Redesigning a minibinder for a DUF4276 domain-containing protein from Archangiaceae

Target sequence: MIPCLVVRGEANALVLRKLLEPEFGHALQVLGTDFFSESVSLARSVLSNRKAIVALVAGTRSAELQKIRELHRFLVYALVQVECPDLWKVVLVVPDTESLLFQTRGVLSQVLEREPTEEEWNRGQTEPLQVLEQIFGLKEIRLDKELCRRLESVDVSCLAEHPVVQQVRRFFRDHREGRSTLNL

Starting binder sequence: MTYKEVMKVGEKAAKQLKALGKKKKKNKGDKSIVSKIDDELLAVATSSLTAIAAWLDANKGNSKSEEYQAVKRMMVKLVKLYVIAYIDN

Backbone model:
């Protein structure tokens, strides 16, 4: 079965798909969900129903250490009940998955179709989702659709060195030659 | 604690977290050593972030200042380094 990456938001899925496609092509599916809880449920279903390895990429929605540790424990607990840890990976993005769009001014400028202001850039380092909501005047699913539309033409290749992307690549590389989901 | 002092605390913690992360990668197969490194990661993060949080609270009246925003970015940087080292093994 085809390995999967699961993330909340089709825009986030599109960014990760663009970054992973050169190396993995059709040997990896990148799946976006509307809600965080759906991403957890889908990751569990990939393991239990599809019998495939999964990486779950989750934004922390906080820079508070204890909240991040609690989130990690919850996600590990949710997946360990389904399959052994060798078959899945939890990757956290601080403070949110949308911080990928704030990694370089170049990526952000393409998404905005203009240069970000100094305030937008600086606040985006700590509150990326809020900055995007303010820039576009949109929230949740409506913001996600607008970001997807803009991302169609955005070159994200400079994000290849991002630690989140490197963690995901390492996980899928380690299992590529032994694409079996069960090596007990 | 001054701006320069809190930024120095943050920079020292960043170096410590990076070094512990590298040590953890080198010892990935030894659960006892990894557990000790994870405890050390938490101690460094907790100590530094507590100091940073105290500075931010004391200076919240100037939250638009360049110094306040720089310290806030240091906070996020330290949390990112902790997550990378703790999650990435």
């Amino acid at each position: 079965m085809i390995p999967c990456l699961v993330v909340r938001g089709e825009a986030n899925a599109l960014v990760l798909r663009k970054l992973l496609e050169p190396e993995f092509g059709h040997a990896l599916q990148v799946l976006g969900t509307d809600f965080f809880s759906e991403s957890v449920s889908l990751a569990r279903s990939v393991l239990s129903n599809r019998k495939a390895i999964v990486a779950l990429v989750a934004g922390t929605r906080s820079a508070e250490l204890q909240k991040i540790r609690e989130l990690h424990r919850f996600l590990v607990y949710a997946l360990v009940q389904v399959e052994c840890p060798d078959l899945w990976k939890v990757v956290l993005v601080v403070p949110d998955t949308e911080s990928l769009l704030f990694q370089t001014r170049g990526v952000l400028s393409q998404v905005l179709e203009r240069e970000p202001t100094e305030e937008e850039w600086n606040r985006g380092q700590t509150e990326p989702l809020q900055v995007l909501e303010q820039i576009f005047g949109l929230k949740e699913i409506r913001l996600d659709k607008e970001l997807c539309r803009r991302l169609e033409s955005v070159d994200v290749s400079c994000l290849a060195e991002h630690p989140v992307v490197q963690q995901v690549r390492r996980f899928f590389r380690d299992h590529r030659e032994g694409r079996s989901t069960l090596n007990l | 604690m001054t701006y320069k002092e809190v930024m120095k605390v943050g920079e020292k913690a960043a170096k410590q977290l990076k070094a512990l992360g590298k040590k953890k990668k080198k010892n990935k197969g030894d659960k006892s050593i990894v557990s000790k490194i994870d405890d050390e990661l938490l101690a460094v993060a907790t100590s530094s972030l507590t100091a940073i949080a105290a500075w931010l609270d004391a200076n919240k009246g100037n939250s638009k200042s360049e110094e306040y925003q720089a310290v806030k970015r240091m906070m996020v940087k330290l949390v990112k380094l902790y997550v990378i080292a703790y999650i990435d093994n």

All structures and binding effects described here are computed, and only experiments could confirm them.

Step 1. Problem: What does Tyr86Leu, in helix 3 of the starting binder, do to binding? Solution: Predicted affinity decreases sharply, so the starting design remains the baseline. Tyr86 only brushes target Arg69 and His72, and leucine keeps no steady target contact. The large aromatic ring may support the interface more than its light contacts suggest.

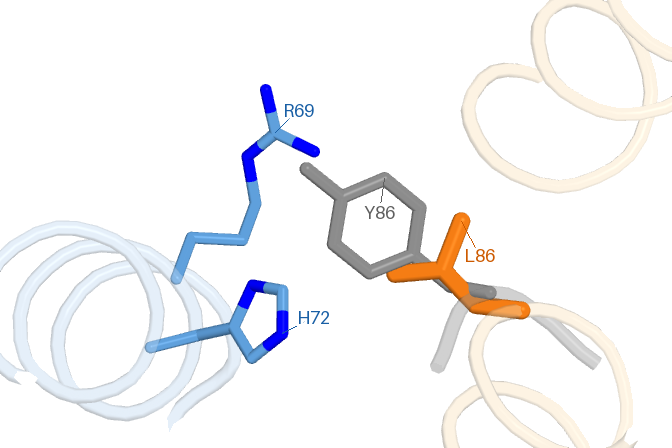
Tyr86Leu near target Arg69 and His72, with the old side chain gray, the new one orange and target residues blue, as in all close-ups. In every panel, a dashed line is a polar contact in that particular model; the text counts only contacts that most of the models share.

Step 2. Problem: How does the binder fare with Lys28Gln+Lys36Glu+Ile84Glu? Solution: The combination is predicted to be advantageous and becomes the baseline. Loop position 28 and helix 2 position 36 make no steady target contact before or after. In helix 3, Glu84 packs against target Pro163 as isoleucine did, while binder Arg73 loses its hydrogen bond to target Asn122. These contacts do not explain the gain, and no single change can be credited.

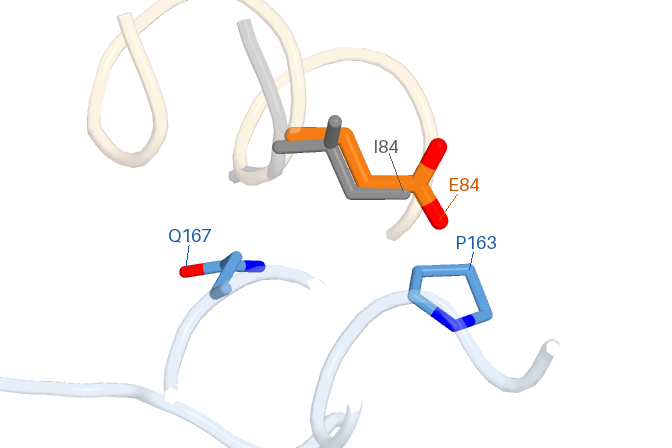
Ile84Glu with target Pro163 and Gln167.

Step 3. Problem: What follows from Thr50Asp+Ala70Glu+Glu84Ile? Solution: This variant is predicted to bind more weakly, and the baseline stands. Positions 50 (helix 2) and 70 (helix 3) have no steady target contact in either form, and residue 84 still meets target Pro163. The new acids might disturb the binder's own helices, but the contacts offer no cause.

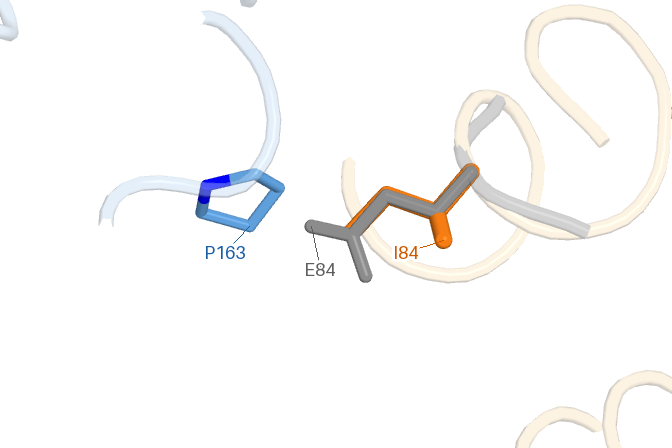
Glu84Ile beside target Pro163.

Step 4. Problem: What is the effect of Ala45Met in helix 2? Solution: It is expected to reduce affinity greatly and is dropped. Methionine grazes target Leu65 just as alanine does. Elsewhere, binder Lys72 stops packing on target Thr126, and binder Asp88 loses its salt bridge to target Arg170. The extra bulk may shift how the binder sits.

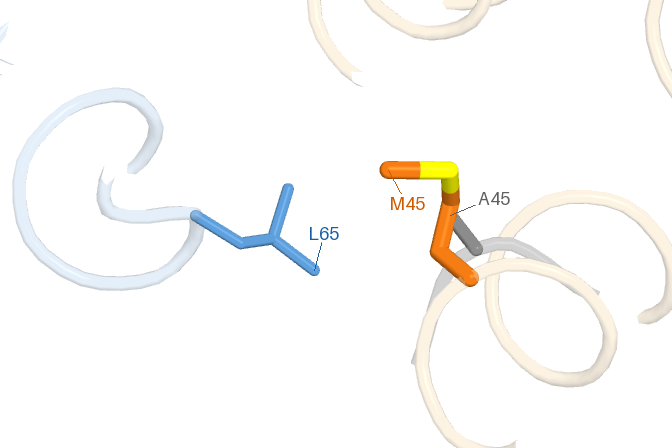
Ala45Met beside target Leu65.

Step 5. Problem: Does Val83Ile, one extra carbon in helix 3, matter? Solution: Predicted affinity decreases, so valine stays. Val83 rests against target Val94, whereas isoleucine packs against target Ile68 instead. Both side chains are hydrophobic and branched, which suggests that this site is sensitive to size.

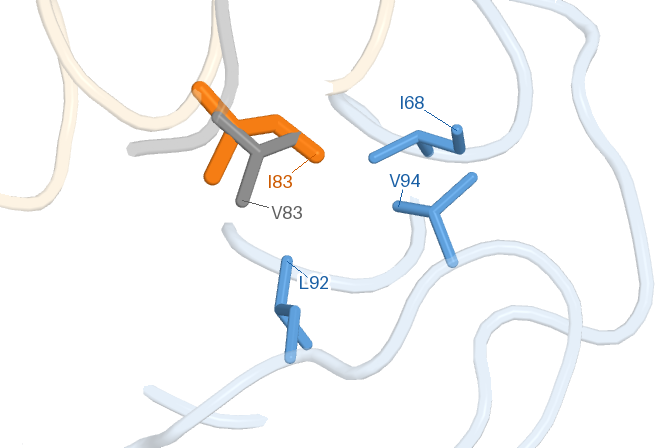
Val83Ile among target Ile68, Leu92 and Val94.

Step 6. Problem: What happens with Ala45Tyr+Val83Ile+Ile87Leu? Solution: The set is predicted to be severely damaging and is discarded. No reliable bound arrangement emerges. In the baseline, Ala45 lies near target Leu65, Val83 meets target Val94, and Ile87 packs against target His72 and Leu92. Crowding is plausible given steps 4 and 5, but the effect of Leu87 cannot be separated.

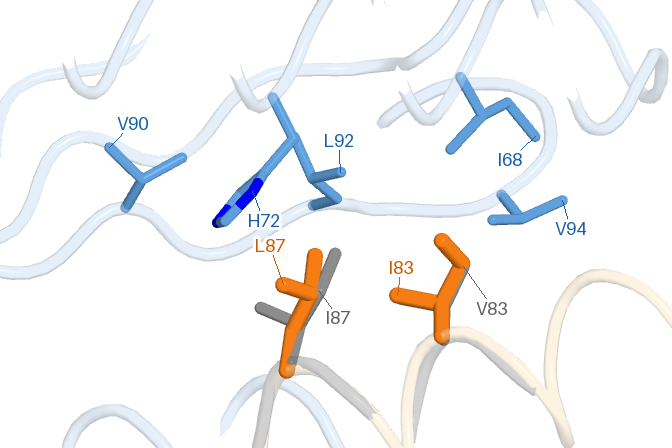
Ile87Leu and Val83Ile overlaid on the baseline pose, with target Ile68, His72, Val90, Leu92 and Val94.

Step 7. Problem: How does Gln69Ala+Arg73Gln+Asp88Glu, all in helix 3, compare with the baseline? Solution: It is predicted to be tolerated, without enough gain to be adopted. Binder position 69 trades glancing contact with target Arg123 and Thr126 for a light touch on target Asn122. Gln73 keeps the packing on target Gln125 and adds a hydrogen bond to Asn122. Glu88, like aspartate, meets target Gln167 and pairs with target Arg170. An extra hydrogen bond thus need not improve a design.

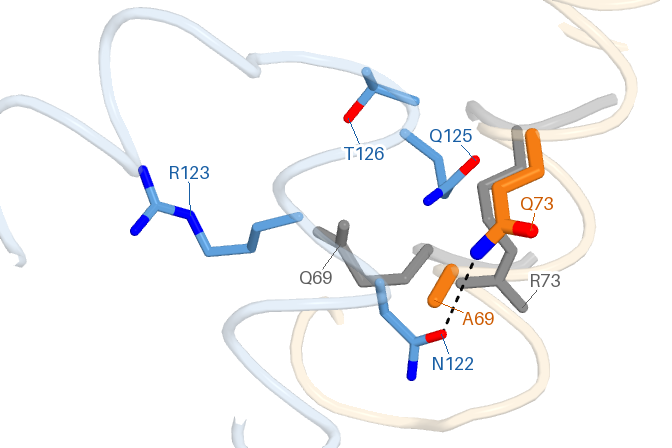
Arg73Gln and Gln69Ala with target Asn122, Arg123, Gln125 and Thr126.

Step 8. Problem: What does Leu49Ala+Tyr82Lys+Glu84Gly do? Solution: Predicted affinity falls steeply, and the baseline is kept. The variant's position on the target is uncertain. Previously, Leu49 and Tyr82 packed against target Leu65, Tyr82 hydrogen-bonded to target Arg69, and Glu84 met target Pro163. Lost hydrophobic surface, a positive charge near Arg69 and a helix-weakening glycine could each contribute.

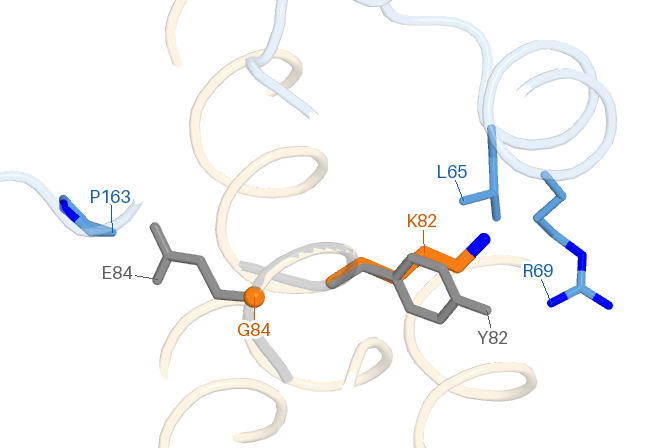
Tyr82Lys and Glu84Gly overlaid on the baseline pose, with target Leu65, Arg69 and Pro163.

Step 9. Problem: What is the effect of Met75Gln in helix 3? Solution: It is expected to enhance affinity and joins the baseline. Methionine only skims Ala63, in a target loop, while glutamine packs against it. This change acts alone, so the gain is its own. A polar amide may suit a partly exposed site while the carbons beneath it supply the packing.

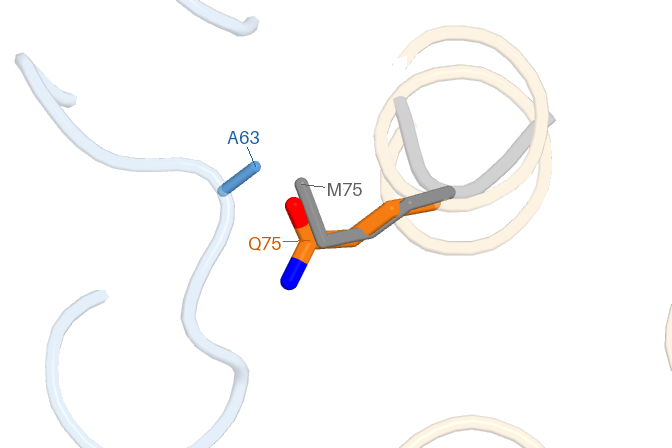
Met75Gln beside target Ala63.

Step 10. Problem: What happens when Glu36Lys+Gln75Met+Glu84Ile restores three starting residues? Solution: The variant is predicted to bind more weakly and is set aside. Residue 36 still has no steady target contact, and residue 84 still meets target Pro163. Met75 loosens the contact with target Ala63, consistent with step 9. Binder Lys25, in helix 1, also comes close to target Arg170, where like charges may repel.

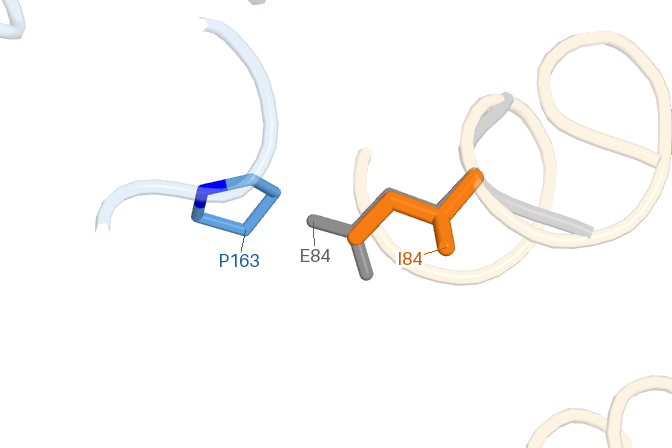
Glu84Ile next to target Pro163.

Step 11. Problem: How does Leu42Thr+Val83His+Tyr86Met fare? Solution: It is predicted to be highly damaging, leaving the baseline unchanged. In helix 2, Thr42 only grazes target Arg69, against which leucine packed. His83 meets target Leu92 instead of Val94, and Met86 loses tyrosine's light touch on Arg69. Binder Val79 leaves target Ile68, while binder Ile87 exchanges target His72 and Leu92 for Gln167. The hydrophobic center of the interface appears to be disrupted.

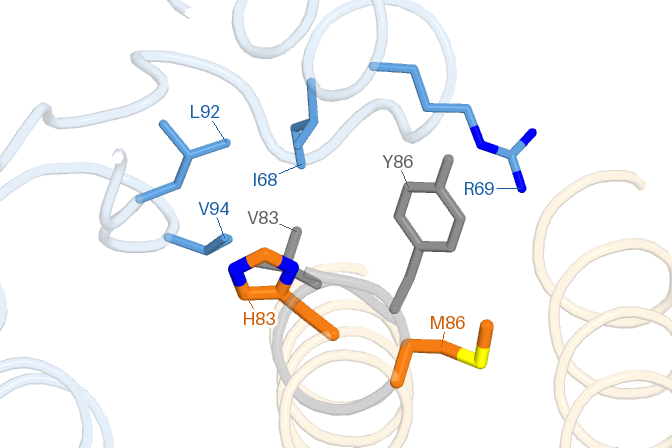
Val83His and Tyr86Met with target Ile68, Arg69, Leu92 and Val94.

Step 12. Problem: Does Asp38Asn in helix 2 alter binding? Solution: Predicted affinity is essentially unchanged, and aspartate is retained. Neither side chain contacts the target steadily, which probably explains why removing the charge matters so little.

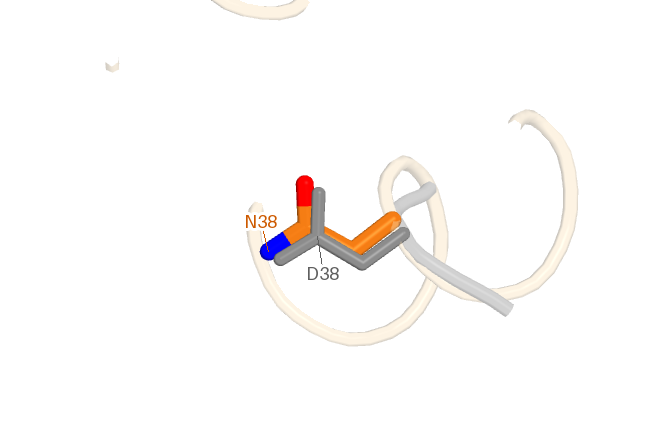
Asp38Asn, with no target residue near enough to be drawn.

Step 13. Problem: What results from Ala45Val+Tyr82Arg+Val83Arg? Solution: Binding is predicted to be far weaker, and the baseline holds. The complex has no dependable pose from which to read new contacts. The original residues face target Leu65, Arg69 and Val94. Long, positive arginines probably suit neither those hydrophobic side chains nor the target's own arginine, and valine adds bulk at position 45.

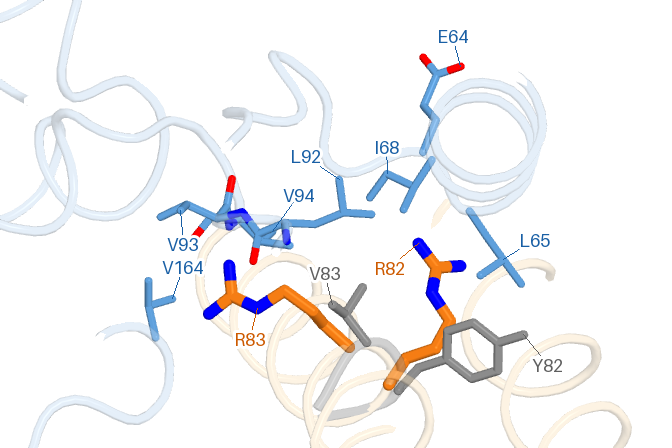
Val83Arg and Tyr82Arg overlaid on the baseline pose, with target Glu64, Leu65, Ile68, Leu92, Val93, Val94 and Val164.

Step 14. Problem: What does Arg73Lys+Val79Ala+Asp88Glu do in helix 3? Solution: Predicted affinity increases, making this the new baseline. Lys73 keeps the contact with target Gln125 and adds packing and a hydrogen bond to target Asn122. Ala79 retains target Ala63 but gives up target Ile68 and Val94. Glu88 still meets target Gln167, without the salt bridge to Arg170. Binder Ala45 now packs against target Leu65, so a smaller residue 79 may let the helices settle closer, though the credit belongs to the set.

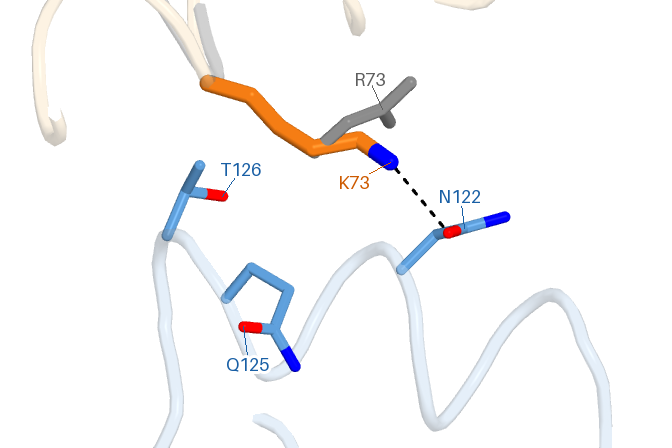
Arg73Lys with target Asn122, Gln125 and Thr126.

Step 15. Problem: What follows from Thr46Ile+Ala79Trp+Lys80Phe? Solution: The combination is expected to reduce affinity drastically and is not kept. No trustworthy binding pose is found. In the baseline, Thr46 in helix 2 brushes target Leu65, Ala79 meets target Ala63, and Lys80 lies against target Val94. Neighboring aromatic rings may be too bulky for this face of helix 3.

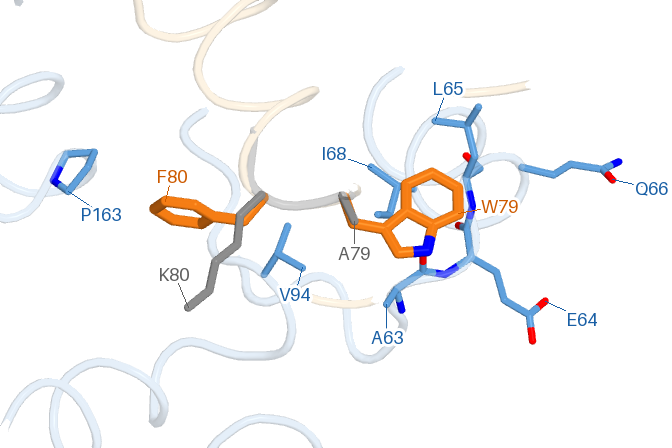
Ala79Trp and Lys80Phe overlaid on the baseline pose, with target Ala63, Glu64, Leu65, Gln66, Ile68, Val94 and Pro163.

Step 16. Problem: How does the binder respond to Thr46Ser+Lys73Arg+Ala79Val? Solution: Predicted affinity decreases, so the baseline stays. Ser46 skims target Leu65 as threonine did. Arg73 extends its packing to target Thr126 but loses the hydrogen bond to target Asn122. Val79 regains target Ile68 and Val94, while binder Ala45 no longer packs against Leu65. This largely mirrors step 14, suggesting that Lys73, Ala79 or both are helpful.

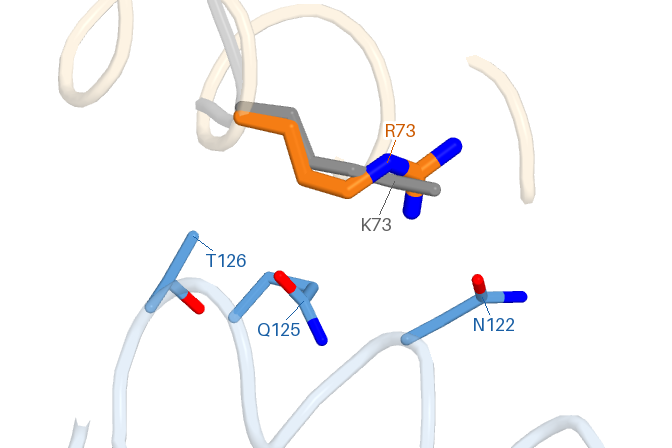
Lys73Arg with target Asn122, Gln125 and Thr126.

Step 17. Problem: What is the effect of Thr46Trp+Leu49Met+Lys72Ser? Solution: The set is predicted to be tolerated, with no clear advantage, and is not carried forward. Trp46 packs against target Leu65, which threonine only grazed, and Met49 preserves leucine's contact there. In helix 3, Ser72 loses the salt bridge to target Glu127 and most of the contact with target Thr126. Gains and losses may cancel.

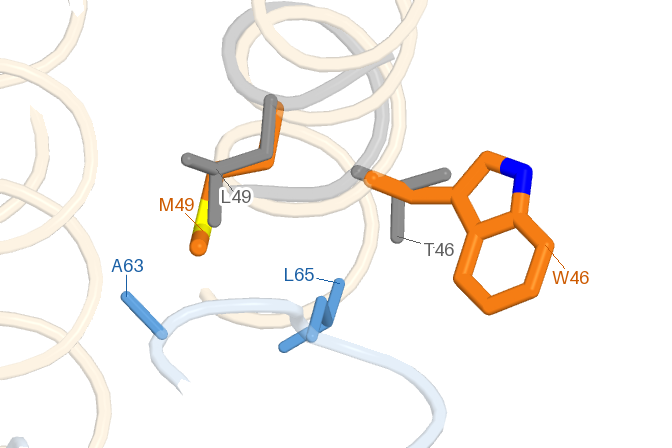
Leu49Met and Thr46Trp with target Ala63 and Leu65.

Step 18. Problem: What does Glu84Ile do on its own? Solution: Predicted affinity stays about the same, and glutamate is kept. Either side chain packs against target Pro163, presumably through its carbon atoms. This suggests that the accompanying changes drove steps 2, 3 and 10, although the baseline has since changed.

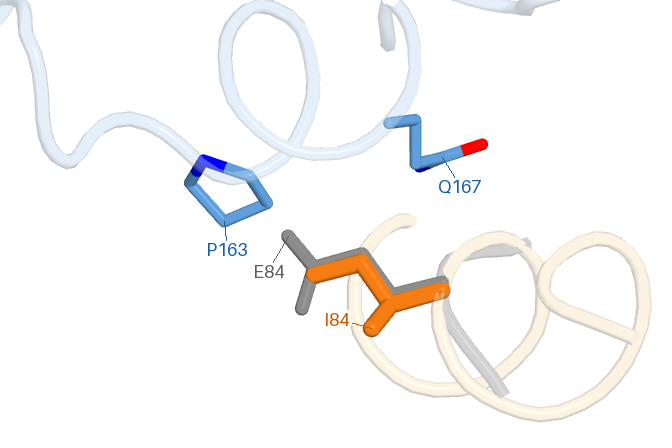
Glu84Ile with target Pro163 and Gln167.

The best design is the baseline from step 14, carrying Lys28Gln+Lys36Glu+Arg73Lys+Met75Gln+Val79Ala+Ile84Glu+Asp88Glu. It is predicted to bind far more tightly than the starting binder, and its interface is modelled with confidence.

Final binder sequence: MTYKEVMKVGEKAAKQLKALGKKKKKNQGDKSIVSEIDDELLAVATSSLTAIAAWLDANKGNSKSEEYQAVKKMQVKLAKLYVEAYIEN

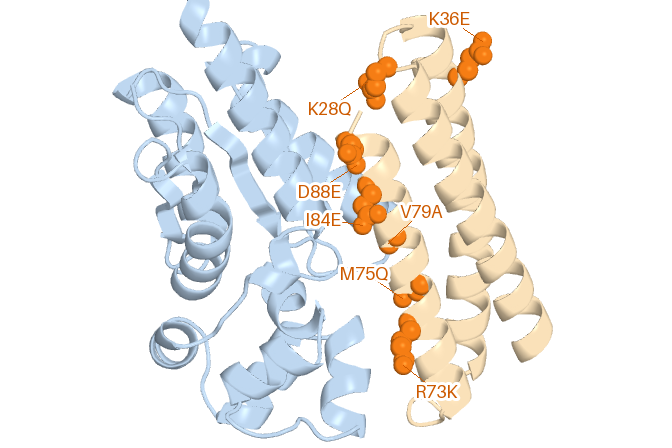
The final complex, with the target pale blue, the binder pale orange and side chains that differ from the start as orange spheres.

The predictions favor a closely fitted hydrophobic center built from binder helices 2 and 3. Target Leu65 is covered by a small Ala45, a hydrophobic residue at 49 and Tyr82, which also hydrogen-bonds to target Arg69. Leu42 and Tyr86 are best kept beside that arginine. Val83 and Lys80 meet target Val94, while Ile87 packs against target His72 and Leu92 and makes a backbone hydrogen bond to target Lys89.

Around this center, the predictions favor Gln75 and a small Ala79 against target Ala63, Lys73 at target Asn122 and Gln125, and Lys72 and Val76 on target Thr126, with Lys72 also pairing with target Glu127. Glu88 rests on target Gln167, position 84 accepts glutamate or isoleucine, and position 46 has room for tryptophan in the one combination tested. The changes to avoid are enlarging residue 45 or 83 and replacing Tyr86 with leucine. Positive charge at 82 or 83 and aromatic bulk at 79 and 80 also look unfavorable, though that evidence comes only from combined changes.